# Designing a minibinder for a greasy, charged surface on a thioesterase

How does a small helical protein hold on to a surface that is oily in one place and charged in the next? Here the target offers strands rich in valine and isoleucine, flanked by helices carrying both acidic and basic side chains. Oily patches want close-fitting nonpolar partners, while charges want opposite charges or hydrogen bonds. A binder has to serve both at once.

The target is a thioesterase family protein from Brevibacillus thermoruber, and the binder is a 68-residue minibinder. Every structure here is a model, and whether a mutation helps or hurts binding is a computed prediction that no experiment has checked. Each step alters the current lead, the best design so far.

Target sequence: MSVRPIIRNARRKNSGILPNIPNEYSLSGGDSLYWKQDRRRERGAMGMQHLFDLVVRSTDIDVIGHVNNAKYLEYMEWARFDWMCQQGFTLEELKRRQIMPVVVSIQINYRKELRMLEQVQVRTSVVKIGEKSFVVRHELYNQRDERAADADVTMVMIDAVQRRSVPLPDDLARALADALPSGQASG

Starting binder sequence: SESEYEKVFEARDDPDKLEELMEESKDEDPLYEFLLEKFKEAKDSGNYAAMFAIAMNAGMVYEFFKSS

The two are predicted to dock like this:
Amino acid sequence: MSVRPIIRNARRKNSGILPNIPNEYSLSGGDSLYWKQDRRRERGAMGMQHLFDLVVRSTDIDVIGHVNNAKYLEYMEWARFDWMCQQGFTLEELKRRQIMPVVVSIQINYRKELRMLEQVQVRTSVVKIGEKSFVVRHELYNQRDERAADADVTMVMIDAVQRRSVPLPDDLARALADALPSGQASG
Amino acid sequence: SESEYEKVFEARDDPDKLEELMEESKDEDPLYEFLLEKFKEAKDSGNYAAMFAIAMNAGMVYEFFKSS
Repeated sequence: MSVRPIIRNARRKNSGILPNIPNEYSLSGGDSLYWKQDRRRERGAMGMQHLFDLVVRSTDIDVIGHVNNAKYLEYMEWARFDWMCQQGFTLEELKRRQIMPVVVSIQINYRKELRMLEQVQVRTSVVKIGEKSFVVRHELYNQRDERAADADVTMVMIDAVQRRSVPLPDDLARALADALPSGQASG
Repeated sequence: SESEYEKVFEARDDPDKLEELMEESKDEDPLYEFLLEKFKEAKDSGNYAAMFAIAMNAGMVYEFFKSS
């Protein structure tokens, strides 16, 4: 399986290429094809949250008119990529360093159905930082501010040359630590 | 014609097919063995979300570093 942005682009062989969520996200001179959003981080009682907005596409819908459960995971992944890009960890940078964070565990609660053309905001916060791993929490909200899902996702850093897990790079660990509530574990 | 992403997505509700897809691609690679171990832990616990996410990640990781 190719890199996710490349895979998404490659899924569209006709003239109607579906816009992909870019690994690097710019608001200056921005194009509304990706549904422009304020990517500001918001600090609350549980620490810093990353906000990522999207619109449910017709291709995400099952025959009953609801979003397939696997697409919830996809939306969360898009939010993680967006956050990583904001921190300077684009796919190009990860390839240059020959490292990649990968999902090794997810615990998810599906709470409400999502429907075609609903506006969804993924809120991501850092829960825990280990030496080679970290845990993020994703919460999906619809346009009525109702929580449709929440998940804890465990990521491990992988090195392509060594073919094994490796410690988080210092700069990523600092970015994750900056997002934690005061007094939480550091990387 | 079909991407690896599409194969994994279509198999998302079929643990045996997901495992088959993961086994088709790799042989004796420590990274693959690690990811397959995590996949099997998810399968043993009936965690469909984890199975799908790990299978997607495994394919992405191998293709990402393979085409350098």

## Asp29→Glu

Binder Asp29 sits in a loop and forms a salt bridge with target Arg163. Glu keeps the negative charge but is one carbon longer. Does the extra reach matter?

The predicted effect is strongly negative, so the starting design remains the current lead. Glu29 loses the salt bridge and only grazes Ala160, while the modelled binder shifts. The longer side chain probably suits this spot less well, despite its matching charge.

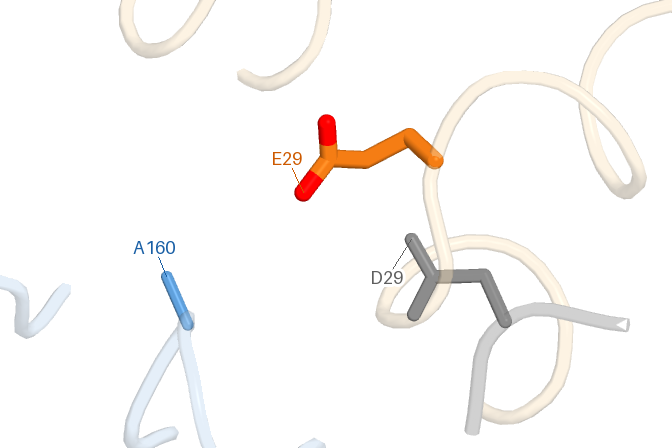
Asp29→Glu near target Ala160, with the old side chain in gray, the new one in orange and the target in blue; the old binder is laid onto the new pose. Dashes in these pictures mark polar contacts in a single prediction; only those that persist from model to model count as bonds in the text.

## Met60→Trp + Glu63→Met

Both residues are on the binder's last helix. Met60 packs against target Phe81; Glu63 has no lasting contact. Can a large aromatic and a new nonpolar neighbor extend the oily contact?

The pair underperforms in silico, and the lead is unchanged. Neither new side chain holds a lasting contact, so the Phe81 packing is gone. Trp may be too bulky here, but the two mutations can't be separated.

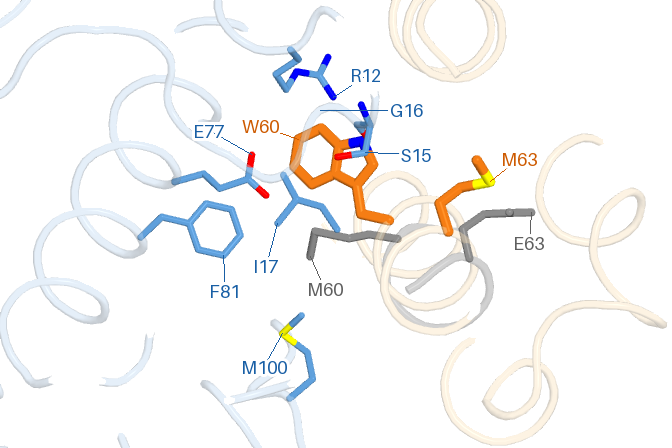
Met60→Trp and Glu63→Met, with target residues including Glu77, Phe81 and Met100.

## Asp29→Tyr

Back to the loop, where Asp29 pairs with target Arg163. Could an aromatic ring replace a charge?

This mutation is predicted to impair binding badly, and Asp29 stays. Tyr29 finds no stable partner on the target, and binder Phe65 loses its packing on Gln98 and Ile99. Tyr carries no negative charge to pair with Arg163, a likely part of the cost.

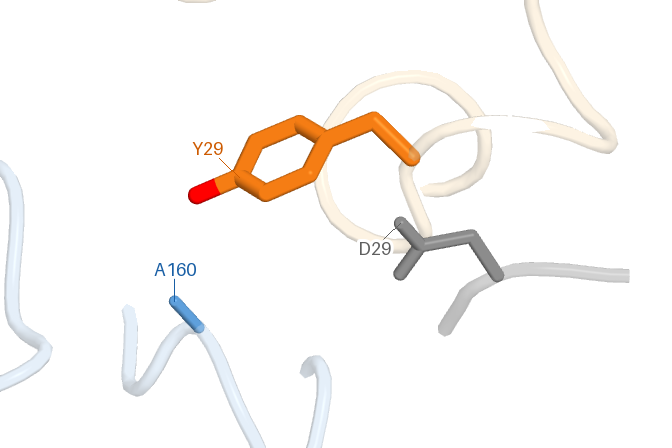
Asp29→Tyr near target Ala160, with the old binder laid onto the new pose.

## Glu4→Val + Val8→Ile

These first-helix residues have no lasting contact with the target. Are they therefore free to change?

Apparently not: the modelled interface deteriorates sharply, and the lead stands. The new side chains don't touch the target steadily either, but the pose shifts and Phe9, Phe64 and Phe65 each lose a contact. The damage looks indirect, and the contacts don't reveal its origin.

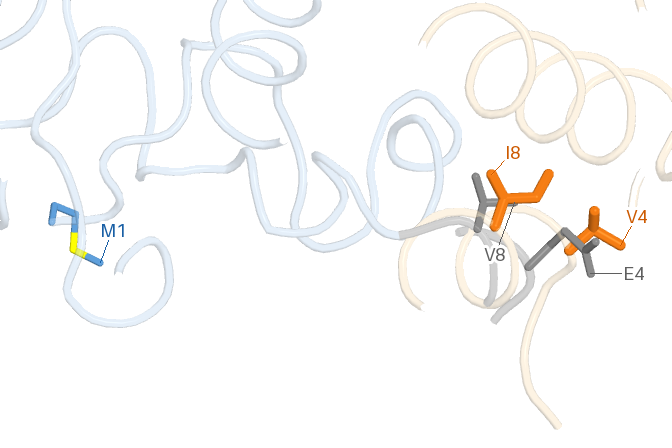
Glu4→Val and Val8→Ile, with target Met1.

## Leu31→Glu

Binder Leu31, on the third helix, packs on target Ile158 and Arg163 and shares a backbone hydrogen bond with Arg163. Would an acid do better beside that arginine?

It underperforms in silico by a wide margin, so Leu31 is kept. Glu31 still packs on Arg163, but the Ile158 contact and the backbone bond disappear. A charged side chain is a poor match for oily Ile158, which probably outweighs any attraction to the arginine.

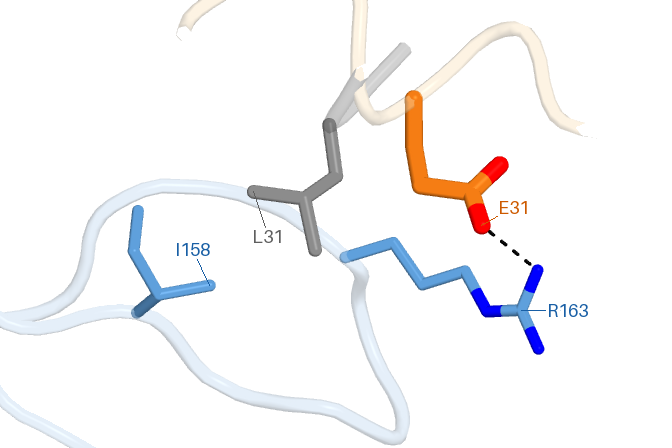
Leu31→Glu beside target Ile158 and Arg163.

## Phe52→Ser

Phe52 lies on the last helix and packs on target Ala70 and Leu73. What if that ring gives way to a small polar group?

The predicted effect is negative, and the lead does not move. Ser52 makes only slight contact with Leu73, and the pose shifts. Ser is too small and polar to replace the ring's nonpolar surface, a plausible reason for the loss.

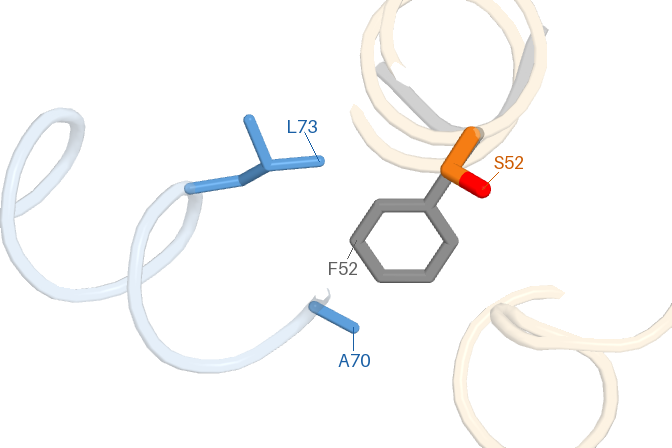
Phe52→Ser beside target Ala70 and Leu73.

## Tyr5→Phe + Glu6→Tyr

On the first helix, Tyr5 packs on target Met1 and Glu74 and hydrogen-bonds to Lys71 and Glu74. Glu6 has no lasting contact. Can the tyrosine hydroxyl be given up if another is added next door?

The pair is predicted to impair binding strongly; neither mutation is carried forward. Phe5 and Tyr6 both lack stable target contacts. Phe has no hydroxyl with which to replace the lost hydrogen bonds, though Glu6→Tyr may share the blame.

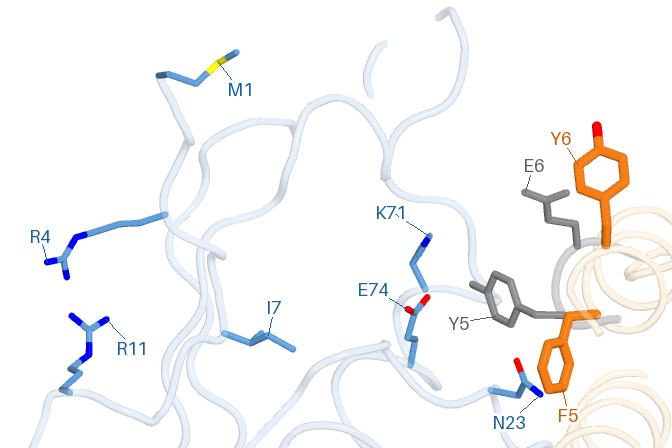
Tyr5→Phe and Glu6→Tyr, with target residues including Met1, Lys71 and Glu74.

## Glu63→Lys

Glu63 has no steady partner on the target. Does reversing its charge change anything?

The modelled interface deteriorates, and Glu63 remains. Lys63 finds no lasting contact, yet the pose shifts. The contacts don't say why.

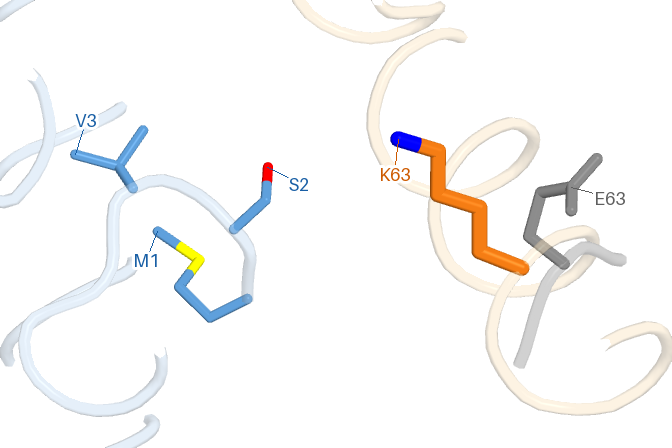
Glu63→Lys near target Met1, Ser2 and Val3.

## Ser3→Arg + Tyr5→Phe

Ser3, in the loop before the first helix, touches nothing steadily, while Tyr5 has its packing and hydrogen bonds to the target's Lys71 and Glu74. Can a nearby positive charge make up for the missing hydroxyl?

This pair also underperforms in silico, leaving the lead as it was. Arg3 gains no lasting contact, and Phe5 keeps only a light touch on Met1. The lost hydrogen bonds again fit the result, but the pair doesn't isolate them.

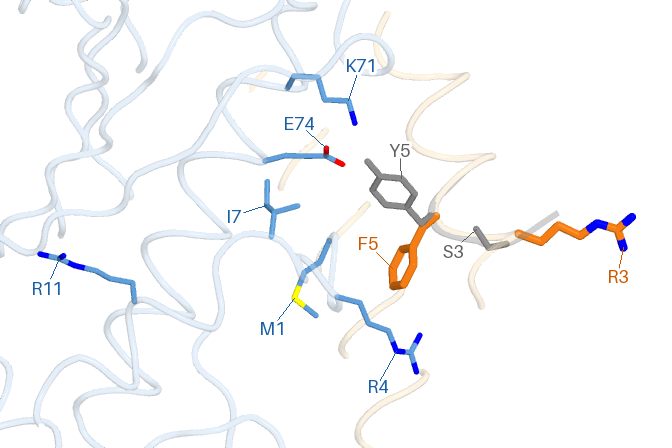
Ser3→Arg and Tyr5→Phe, with target residues including Met1, Lys71 and Glu74.

## Glu63→Arg

Glu63 still has no target contact of its own. Does arginine, another positive residue, fare differently from lysine?

Binding is predicted to be impaired, so the mutation is dropped. Arg63 makes no steady contact, while Leu31, Phe64 and Phe65 each lose one. Why a residue without contacts has this effect remains unclear.

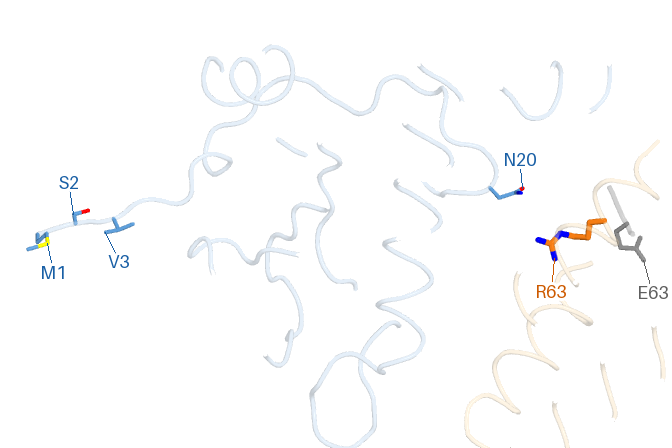
Glu63→Arg near target Met1, Ser2, Val3 and Asn20.

## Ala50→Ser

Ala50, on the last helix, only brushes target Ile106. What does a single added hydroxyl do?

The predicted effect is positive, and Ser50 joins the current lead. Its side chain hydrogen-bonds to the backbone of Ile106, and neighboring Ala49 now packs on that residue too. Ala has no side-chain group able to make such a bond, so the hydroxyl is the likely source of the gain.

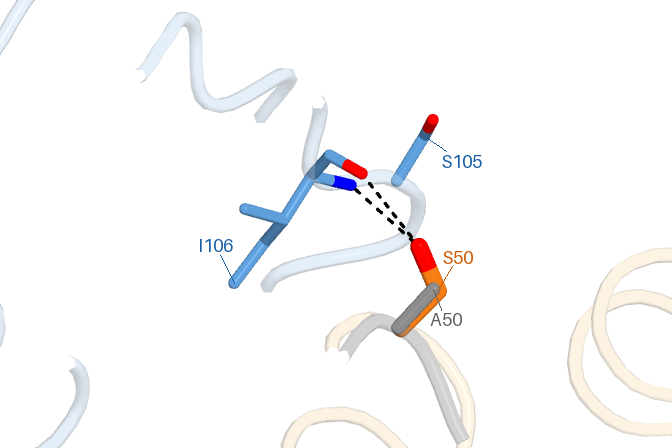
Ala50→Ser beside target Ser105 and Ile106.

## Lys38→His

Lys38, on the third helix, packs on target Val104. Does an aromatic ring serve that valine better than a long, charged chain?

The prediction is neutral: His38 does about as well as Lys38, and the lead keeps its lysine. His38 also packs on Val104, which may be why so little changes.

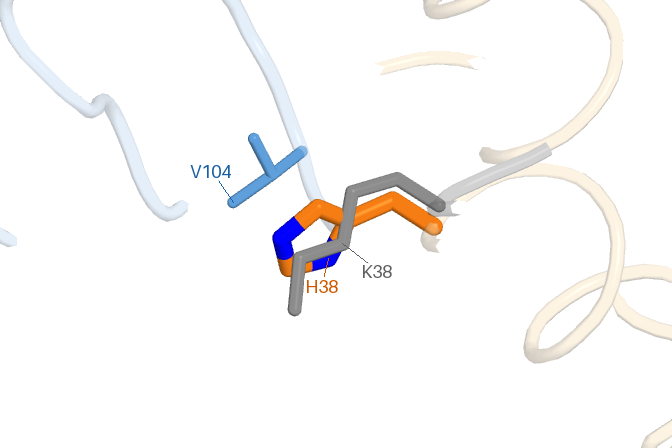
Lys38→His beside target Val104.

## Phe9→His + Leu31→Arg

Phe9, on the first helix, packs on target Ala70 and Lys71. Leu31 covers Ile158 and Arg163. Can both oily residues turn polar?

The modelled interface deteriorates severely, and both originals stay. His9 hydrogen-bonds to Glu74, but Arg31 sits close to the like-charged Arg163, loses Ile158, and the Asp29 salt bridge breaks. With Leu31→Glu also strongly negative, losing a nonpolar residue at position 31 is the common thread; the share due to His9 is unknown.

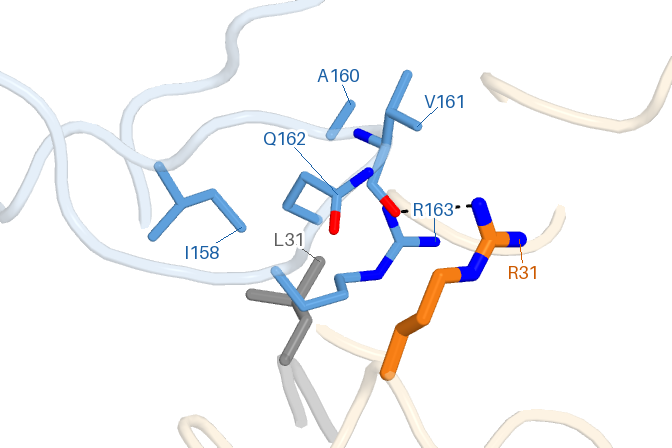
Leu31→Arg near target residues including Ile158 and Arg163.

## Phe9→Ser + Phe65→Ile

Phe9 has the same partners as before. Phe65, near the end of the last helix, packs on target Gln98, Ile99, Met100 and Ala160. How much depends on these rings?

The pair is predicted to impair binding, and the lead keeps both. Ser9 bonds to Glu74, but Ile65 has no lasting target contact. Ile is smaller than Phe and lacks its flat ring, which may explain the lost coverage, though either mutation could be responsible.

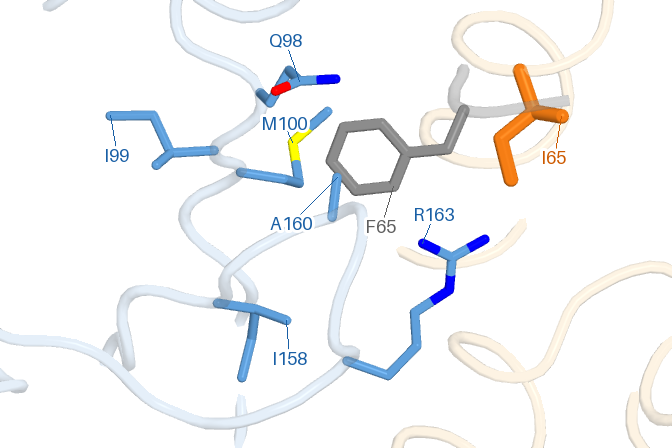
Phe65→Ile near target residues including Gln98, Met100 and Ala160.

## Ala53→Gly + Met56→Arg

Both lie on the last helix. Ala53 packs on target Val103 and Ile106, while Met56 has no steady contact. Is it worth trimming one side chain and adding a long, positive one?

The pair outperforms the lead in silico, and both mutations are carried forward. Arg56 forms salt bridges with Glu74 and Glu77, while Gly53 keeps only faint contact with its old partners. Opposite charges make Arg56 the likelier contributor, but neither mutation was tested alone.

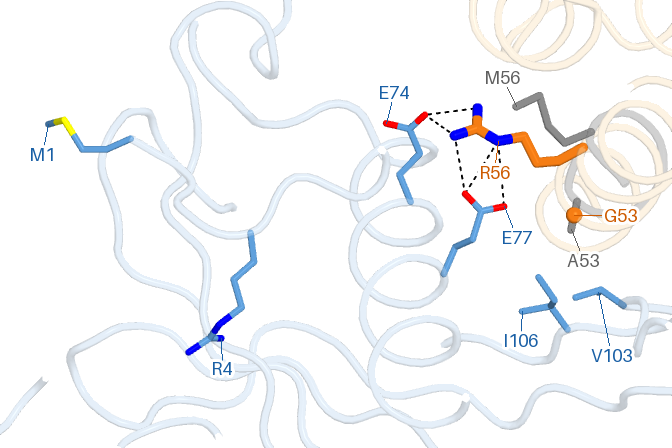
Ala53→Gly and Met56→Arg, with target residues including Glu74, Glu77, Val103 and Ile106.

## Asn57→Ser

Asn57, one position along, packs on target Val102 and Val103 and hydrogen-bonds to the Val103 backbone. Can a smaller polar residue do the same job?

Binding is predicted to improve, making this the new lead. Ser57 keeps the backbone hydrogen bond and the Val102 packing, and Leu35 now packs on Val102 as well. The smaller side chain may make room for that, although Arg12 and Val61 each lose a contact.

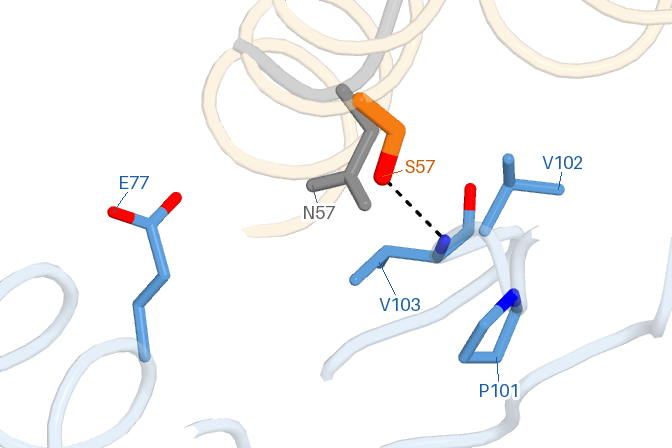
Asn57→Ser beside target Glu77, Pro101, Val102 and Val103.

## Phe52→Trp

Phe52 packs on target Ala70 and Leu73. If serine was too small, is a larger aromatic an upgrade?

The predicted effect is negative, so Phe52 stays. Trp52 keeps both contacts and adds Glu74, but the pose shifts and Leu31 loses its backbone bond with Arg163. Trp's extra bulk may disturb the fit elsewhere.

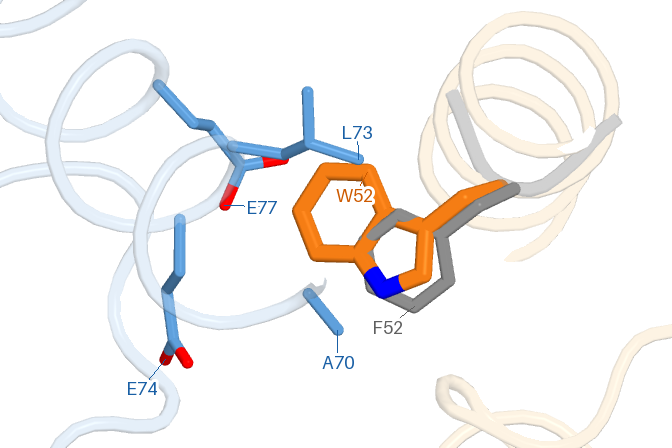
Phe52→Trp beside target Ala70, Leu73, Glu74 and Glu77.

## Phe52→Trp + Phe65→Leu

The same tryptophan returns, now with a change at Phe65, which packs on target Lys95, Gln98, Met100 and Ala160. Does a smaller residue there offset the larger one?

The pair underperforms in silico, and the lead holds. Leu65 swaps all its old contacts for packing on Arg163, and the Leu31 backbone bond is missing again. Trp52 alone was already negative, so the effect of Leu65 stays unresolved.

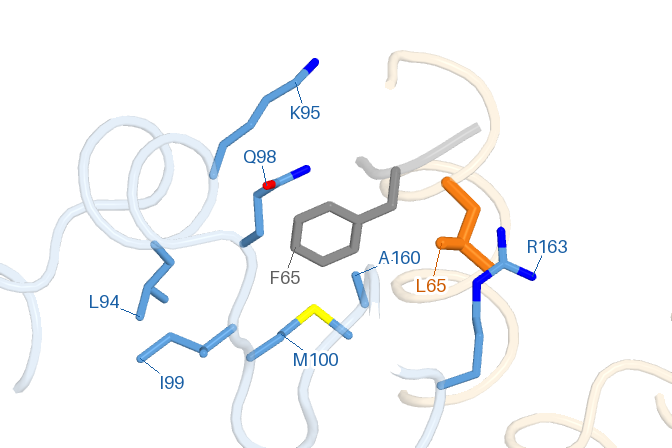
Phe65→Leu near target residues including Lys95, Gln98, Met100, Ala160 and Arg163.

## The final design

The overall best is the lead carrying Ala50→Ser, Ala53→Gly, Met56→Arg and Asn57→Ser. It is predicted to be far better than the starting design.

Final binder sequence: SESEYEKVFEARDDPDKLEELMEESKDEDPLYEFLLEKFKEAKDSGNYASMFGIARSAGMVYEFFKSS

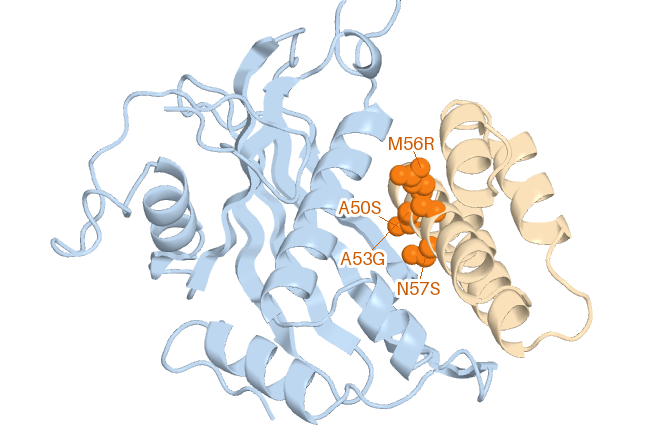
The whole final complex, with the target in pale blue, the binder in pale orange and the side chains that differ from the start as orange spheres.

## What this target wants from a binder

The predictions favor an oily core with well-placed polar contacts around it. Position 31 should stay nonpolar to cover target Ile158: both acidic and basic replacements appear in strongly negative steps. Position 52 favors Phe, since Ser and Trp each do worse. Phe65 and Phe9 also look worth keeping, but their replacements were only tried in pairs.

Charge needs precise placement. At position 29, Asp pairs with target Arg163, and neither Glu nor Tyr substitutes for it. Arg56 suits the acidic pair Glu74 and Glu77, with the caveat that it arrived together with Gly53. Tyr5 is best left alone, as both pairs that removed its hydroxyl were negative.

Along the strands, small polar side chains are favored where they can reach the backbone: Ser50 at Ile106 and Ser57 at Val103. Position 38 tolerates either Lys or His against Val104.

Finally, avoid assuming that a residue without target contacts is free to change. Lys and Arg at position 63 are both predicted to hurt, as is the pair at positions 4 and 8, for reasons the contacts leave open.